The target is the acyl carrier protein of citrate lyase from Bacillota, or possibly one domain of it. The site considered here combines helical surface with neighbouring loops and the edge of a strand, and the binder is a nanobody (VHH) of 113 residues. All structures and effects on binding described here come from computational prediction, not from laboratory measurement.

Target sequence: MKILNTAVAGTLESSDVYVKVEPSDTLEISIESVVYNQFAEEIRASVESVLNELGVESGKISINDKGAIDCVIQARVETAIKRAGGNH

Starting nanobody sequence: QVQLQESGGGLVQAGGSLRLSCAASGNTDSGNPYGWYRQAPGKEREFVAAITSKGSAAYADSVKGRFTISRDNAKNTVYLQMNSLKPEDTAVYYCASIHNGYWGQGTQVTVSS

Co-folded model of the target and the binder:
């Protein structure tokens, strides 16, 4: 899939994650989290897993996590990418 | 598959303390981080605390300095020590396995003024 437009998913509410995706020629993952110091590496891995599954090779993915479990992070990332004009 | 069972909830006066336990069983993974979440009546579930497999802990701002998450990997158990309890802490408390997405059934905590 390709990120063709700016799109968002999720919320800034506690236990949720807010995801923004934007078109870019490079691949950039930016992470903010209430648990950043402890979980940044695990959050990045969860995001990268979705990108690999969807075949996303470029774009800016911005994460603002409010304590979501991994499956919620992955669900919001996938939704944002699909909203951004991915083929699925 | 992982089953999670919370315990240790109850009724306590404001300023009091409780210790919650979350026993994990089934196909447990010592590399799995755990979290505590809570839900008050009519409100959305909120994040309380999380602990990595190595014991590094993070907290919501509303509980910092009052709550402590810990784990005993030999017992497959996660704890939440809750001190200086307030009526606003009244909720059902849930344990979750963060990587696998399993949840316990919850334990009620009620803090009276």
């Amino acid at each position: 899939m390709k990120i063709l437009n700016t799109a968002v998913a999720g919320t800034l509410e506690s236990s949720d994650v807010y995801v923004k995706v934007e078109p870019s020629d490079t691949l950039e993952i930016s992470i903010e989290s209430v648990v950043y110091n402890q979980f940044a590496e695990e959050i990045r891995a969860s995001v990268e897993s979705v990108l690999n599954e969807l075949g996303v090779e470029s774009g800016k993915i911005s994460i603002n996590d409010k304590g979501a479990i991994d499956c919620v992070i992955q669900a919001r990332v996938e939704t944002a990418i699909k909203r951004a004009g991915g083929n699925h | 598959q992982v089953q999670l069972q919370e315990s240790g909830g109850g009724l306590v006066q404001a300023g009091g303390s409780l210790r919650l336990s979350c026993a994990a069983s089934g196909n447990t993974d010592s590399g799995n981080p755990y979290g505590w979440y809570r839900q008050a009546p009519g409100k959305e579930r909120e994040f309380v605390a999380a602990i990595t497999s190595k014991g590094s802990a993070a907290y919501a701002d509303s509980v910092k300095g009052r709550f402590t998450i810990s784990r005993d990997n030999a017992k497959n158990t996660v704890y939440l020590q809750m001190n200086s309890l307030k009526p606003e802490d009244t909720a059902v408390y849930y344990c979750a396995s963060i990587h696998n997405g399993y949840w316990g059934q919850g334990t009620q905590v009620t803090v009276s003024s």

Residues are numbered sequentially along each chain, not by an antibody convention. At the start, the nanobody's three binding loops (CDR1, CDR2 and CDR3) gather around the target's Phe39, with CDR2 also reaching Val35 and Gln38, and CDR3 reaching Ile69 and Asp70. The framework lies against the adjacent loops and strand. Each design is built from the best one so far, called the current lead, and compared with it. The starting nanobody is the first lead.

## Design 1: position 33

The first replacement is proline 33 to threonine, in the binder's CDR1, where the proline rests against the target's Phe39. With threonine in place, the binder is predicted to fall far behind the current lead. The model finds no reliable placement on the target, so new contacts cannot be read. Proline offers a nonpolar ring and restrains the backbone, and threonine may give up both advantages.

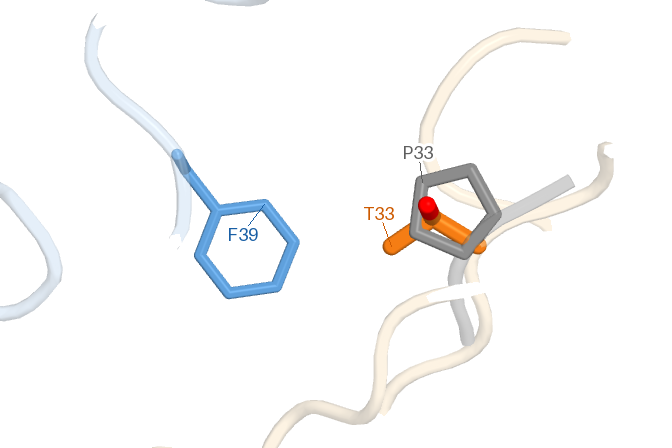
Proline 33 to threonine near the target's Phe39, with the old side chain in gray, the new one in orange and the target in blue. Here and below, any dashes link polar atoms that lie close in one sampled model; the description keeps to bonds found in a majority of the models.

## Design 2: position 52

In CDR2, the binder's Thr52 lies against the target's Gln38 and Phe39. The replacement threonine 52 to alanine is predicted to lower affinity sharply. Alanine still touches Phe39 but no longer reaches Gln38, which suggests that this position needs enough side chain to engage both.

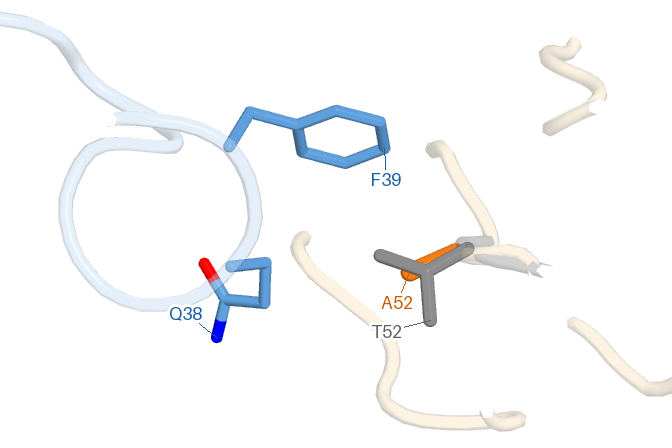
Threonine 52 to alanine, with the target's Gln38 and Phe39.

## Design 3: positions 56 and 57

This design pairs serine 56 to tyrosine with alanine 57 to tyrosine, both in CDR2. The serine only grazes the target's Gln38, while the alanine hydrogen-bonds to it through the binder's backbone. The pair is expected to bind much more loosely than the current lead. No dependable binding arrangement emerges. Two adjacent aromatic rings may crowd the loop, but their effects cannot be separated.

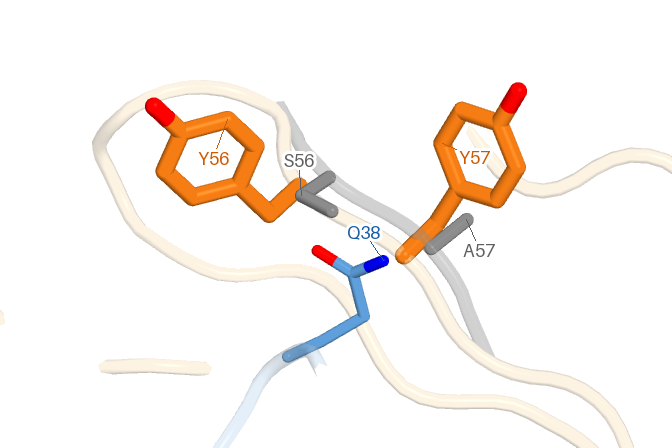
Serine 56 to tyrosine and alanine 57 to tyrosine, with the target's Gln38.

## Design 4: position 98

Next is isoleucine 98 to valine, in CDR3. The isoleucine contacts the target's Phe39 and Ile69, and its backbone hydrogen-bonds to the backbone of Asp70. The prediction is a loss of affinity. Valine keeps the hydrogen bond and the Ile69 contact but falls short of Phe39. Being one carbon smaller, it probably leaves hydrophobic surface uncovered.

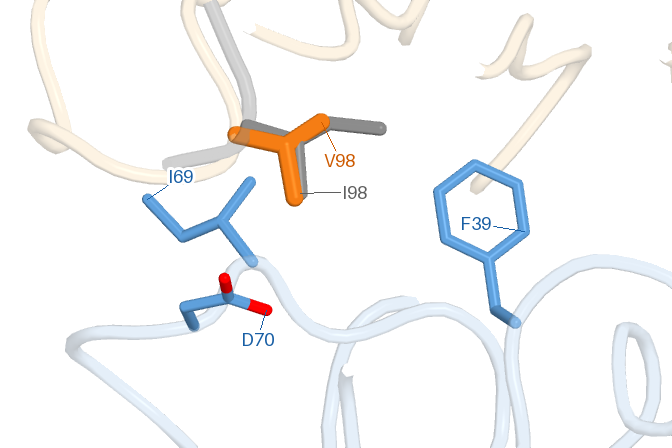
Isoleucine 98 to valine, with the target's Phe39, Ile69 and Asp70.

## Design 5: positions 56 and 58

Here serine 56 to tyrosine is combined with alanine 58 to serine. The original Ser56 brushes the target's Gln38, and Ala58 sits against Val35 and Gln38. With both in place, the modelled binder greatly underperforms the current lead. Tyr56 now leans on Gln38, but Ser58 retains only Val35, and the backbone bond from the binder's Ala57 to Gln38 disappears. The new contact seems a poor exchange for those lost, though neither replacement can be blamed individually.

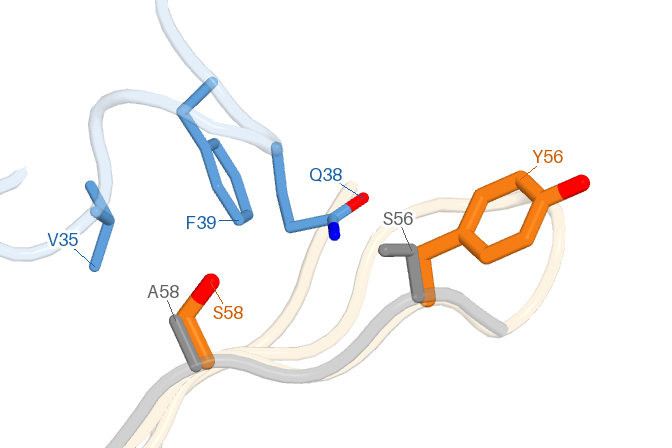
Serine 56 to tyrosine and alanine 58 to serine, with the target's Val35, Gln38 and Phe39.

## Design 6: position 51

The binder's Ile51, in CDR2, makes only glancing contact with the target's Phe39. Changing isoleucine 51 to methionine is computed to lower affinity. Methionine is just as marginal a partner for Phe39, and the binder's Ser56 gains contact with Gln38, so the contacts do not explain the decline.

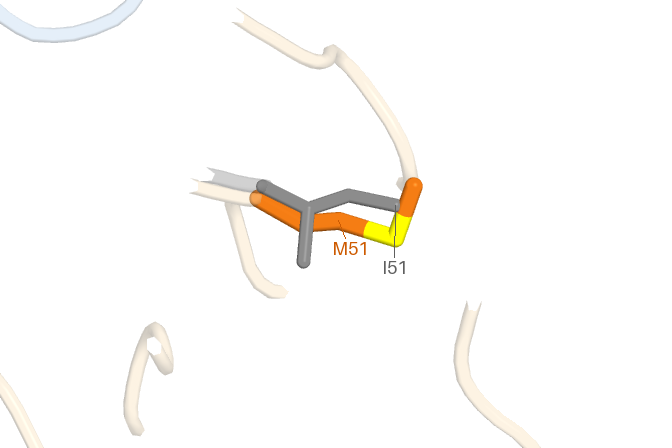
Isoleucine 51 to methionine, with no target residue near enough to be drawn.

## Design 7: position 52

The replacement is threonine 52 to arginine, at the CDR2 position that touches the target's Gln38 and Phe39. This design is predicted to hold the target far more weakly than the current lead. The model cannot settle on a bound arrangement. The target's acidic Glu41 and Glu42 are nearby, but arginine may simply be too long for a position so close to the helix.

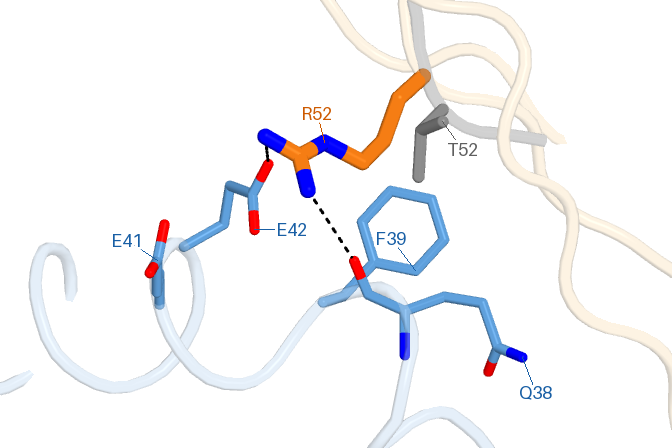
Threonine 52 to arginine, with the target's Gln38, Phe39, Glu41 and Glu42.

## Design 8: positions 50 and 96

This design makes two replacements, alanine 50 to glycine in CDR2 and alanine 96 to leucine in CDR3. Ala50 presses on the target's Phe39, whereas Ala96 scarcely reaches Ile69. The result is a large predicted loss of affinity. The binder's placement becomes uncertain. Glycine removes a methyl group from beside the aromatic ring and leucine adds bulk at the edge of the interface, and either or both could be responsible.

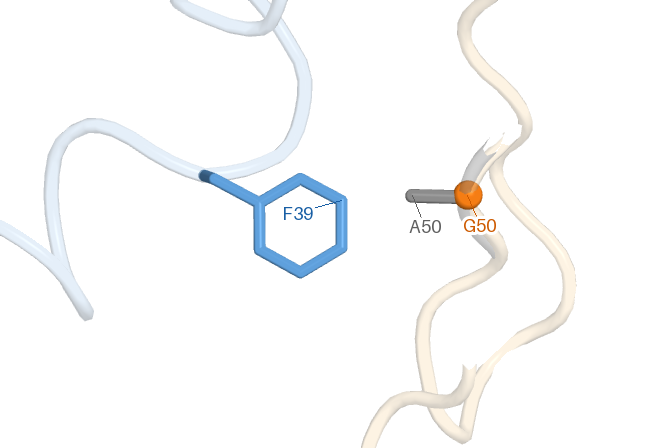
Alanine 50 to glycine, overlaid on the earlier design's pose, with the target's Phe39.

## Design 9: position 33

The binder's proline 33, which rests on the target's Phe39, is changed to leucine. With this replacement, the binder is expected to trail the current lead by a wide margin. No trustworthy complex is obtained. Since nonpolar leucine fares badly just as threonine does, hydrophobicity alone seems insufficient, and proline's compact shape or backbone restraint is the likelier requirement.

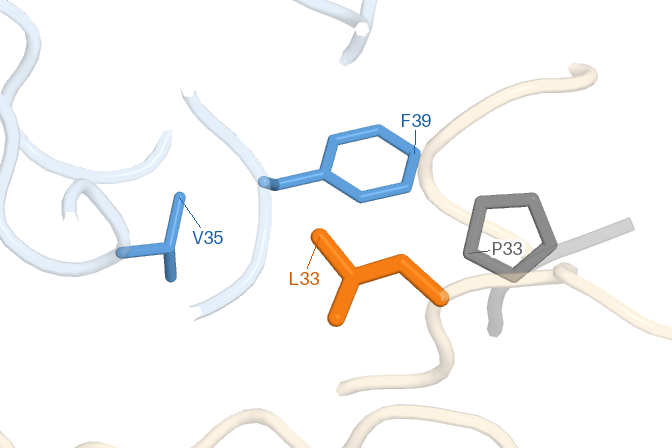
Proline 33 to leucine, with the target's Val35 and Phe39.

## Design 10: position 57

Now alanine 57 to histidine is made alone, at the CDR2 residue whose backbone bonds to the target's Gln38. The replacement is predicted to be strongly affinity-lowering. The backbone bond survives, and the binder's Ser56 gains contact with Gln38 while Ala58 loses it. A bulky side chain may shift this stretch of the loop, an interpretation that also fits the design containing Tyr57.

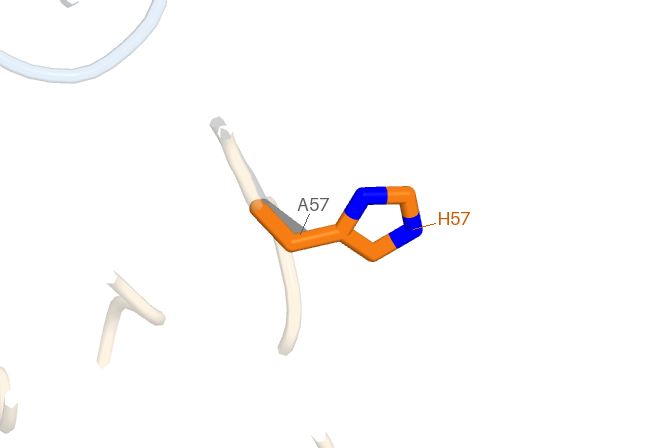
Alanine 57 to histidine, with no target residue within drawing range.

## Design 11: positions 52 and 57

This design joins threonine 52 to asparagine with alanine 57 to glycine. The threonine touches the target's Gln38 and Phe39, and the alanine's backbone bonds to Gln38. The pair is predicted to bind more tightly, and the design becomes the current lead, so both replacements are carried forward.

Asn52 stays against Phe39 and forms a hydrogen bond to the backbone of Gln38, while Gly57 preserves the existing backbone bond. Asparagine's short amide plausibly supplies the reach that alanine lacks without the length of arginine, and glycine may let the loop settle. Neither is tested alone, so the gain belongs to the pair.

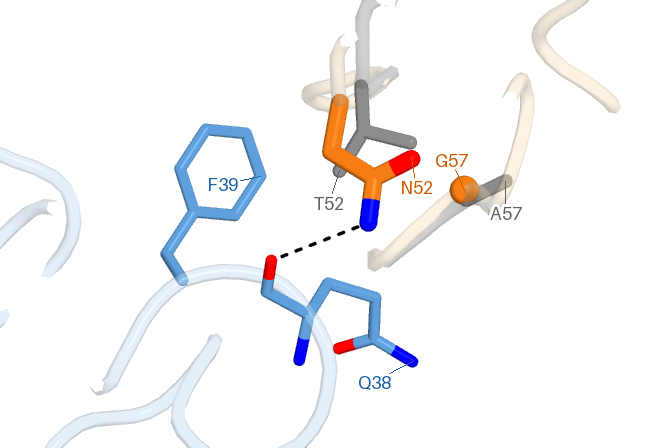
Threonine 52 to asparagine and alanine 57 to glycine, with the target's Gln38 and Phe39.

## Design 12: positions 33 and 58

The replacements are proline 33 to alanine and alanine 58 to tyrosine. The proline contacts the target's Phe39, and Ala58 contacts Val35 and Gln38. Computed affinity drops steeply from that of the current lead. The model gives no convincing placement. Losing proline could be enough, given the other designs at position 33, but tyrosine may also be too large for the space beside Val35.

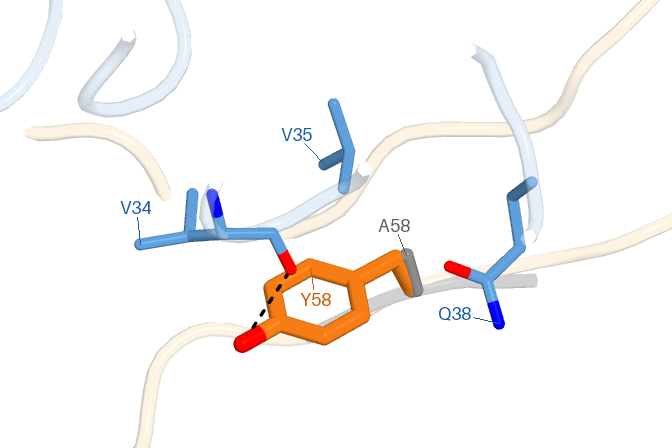
Alanine 58 to tyrosine, with the target's Val34, Val35 and Gln38.

## Design 13: position 53

The binder's Ser53, in CDR2, has no consistent contact with the target. With serine 53 to glutamine in place, the binder is predicted to roughly match the current lead, and the replacement is not kept. Glutamine also finds no lasting partner, although the neighbouring Asn52 now packs against the target's Gln38. Position 53 probably lies outside the working interface.

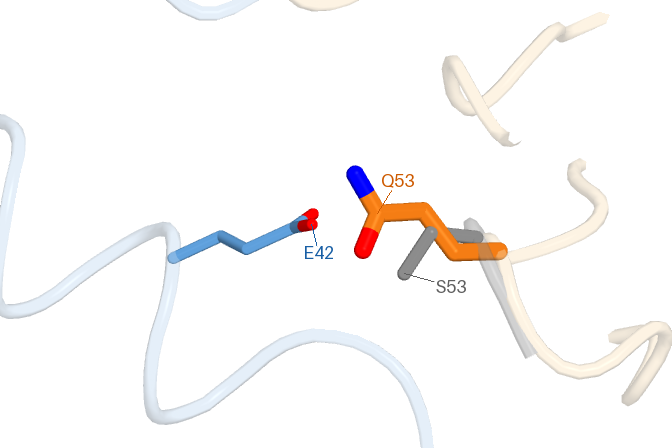
Serine 53 to glutamine, with the target's Glu42.

## Design 14: position 50

Here the replacement is alanine 50 to glutamate, where the binder's methyl group meets the target's Phe39. It is modelled as affinity-lowering. Glutamate still touches Phe39, but the binder's Gly57 loses its backbone bond to Gln38 and Ile98 loses contact with Phe39. A longer, charged side chain is probably hard to bury here and may displace its neighbours.

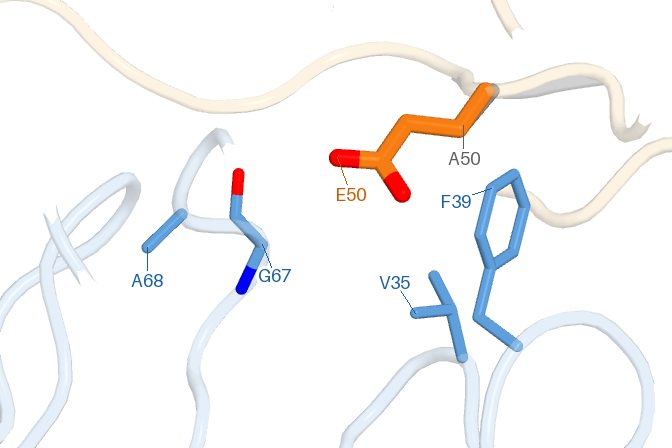
Alanine 50 to glutamate, with the target's Val35, Phe39, Gly67 and Ala68.

## Design 15: position 51

The binder's isoleucine 51, which only skims the target's Phe39, is changed to phenylalanine. This design is expected to bind far more loosely than the current lead. No credible bound arrangement is found. Together with the methionine result, this suggests that isoleucine's branched shape matters within the nanobody, perhaps by supporting CDR2.

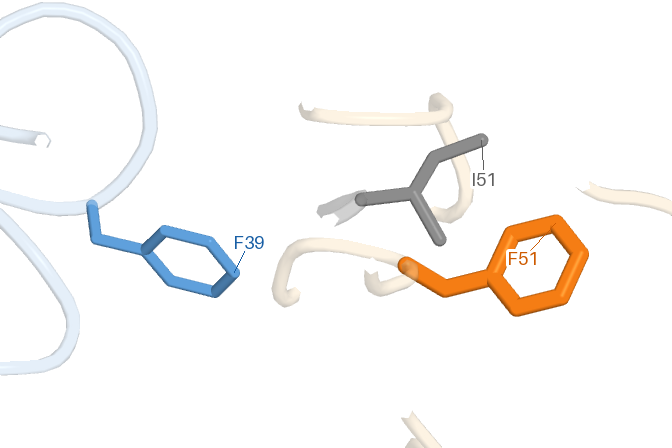
Isoleucine 51 to phenylalanine, with the target's Phe39.

## Design 16: position 98

The replacement is isoleucine 98 to tryptophan, at the CDR3 position that contacts the target's Phe39 and Ile69 and bonds backbone to backbone with Asp70. The prediction is a gain in affinity, and this design becomes the current lead.

Tryptophan keeps those interactions, extends its packing to the target's Glu42, Ile43, Asp70 and Ile73, and adds a hydrogen bond to the backbone of Ala68. Elsewhere in the binder, Asn52 gains packing against Gln38 and His99 gives up a contact with Glu42. The broad indole ring probably fills a largely hydrophobic recess between the helices, with its NH available as a hydrogen-bond donor. That fits the progression from valine through isoleucine to tryptophan.

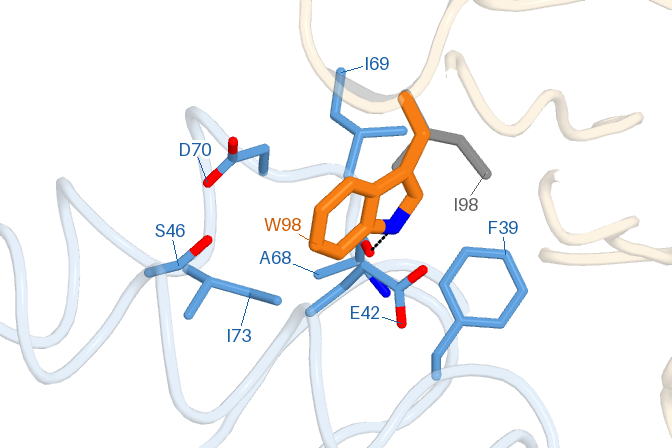
Isoleucine 98 to tryptophan, with the target's Phe39, Glu42, Ser46, Ala68, Ile69, Asp70 and Ile73.

## What the target wants

The best design overall is design 16, which carries threonine 52 to asparagine, alanine 57 to glycine and isoleucine 98 to tryptophan. Its predicted binding is far better than that of the starting nanobody, and its interface is modelled with confidence.

Final sequence: QVQLQESGGGLVQAGGSLRLSCAASGNTDSGNPYGWYRQAPGKEREFVAAINSKGSGAYADSVKGRFTISRDNAKNTVYLQMNSLKPEDTAVYYCASWHNGYWGQGTQVTVSS

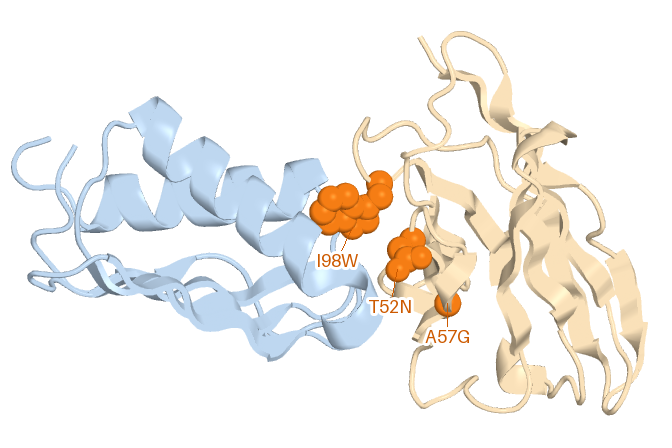
The whole final complex, with the target in pale blue, the binder in pale orange and the side chains that differ from the start as orange spheres.

The predictions favor a binder that surrounds the target's Phe39 with proline at 33, a small nonpolar residue at 50, a short polar side chain at 52 and a large aromatic one at 98. Trp98 also reaches toward Ile43 and Ile73, making it the one place where added bulk is shown to pay. Along Val35 and Gln38, the predictions favor a compact CDR2, with Asn52 and Gly57 together, alanine at 58 and isoleucine at 51.

The rest of the interface is never varied, so its preferences are untested. The binder's Tyr37 and Trp103 cover the target's Ile69, Phe47 lies on Val34, Val35 and Gly67, and hydrogen bonds link Tyr37 to Gly67, Arg45 to Ser15, Phe47 to Ser14 and His99 to Asp70.

The predictions argue against replacing Pro33 or Ile51, shrinking the side chain at 52 or 98, and placing long charged residues at 50 or 52. They also disfavor rings at 56 to 58, although only position 57 is tested in isolation.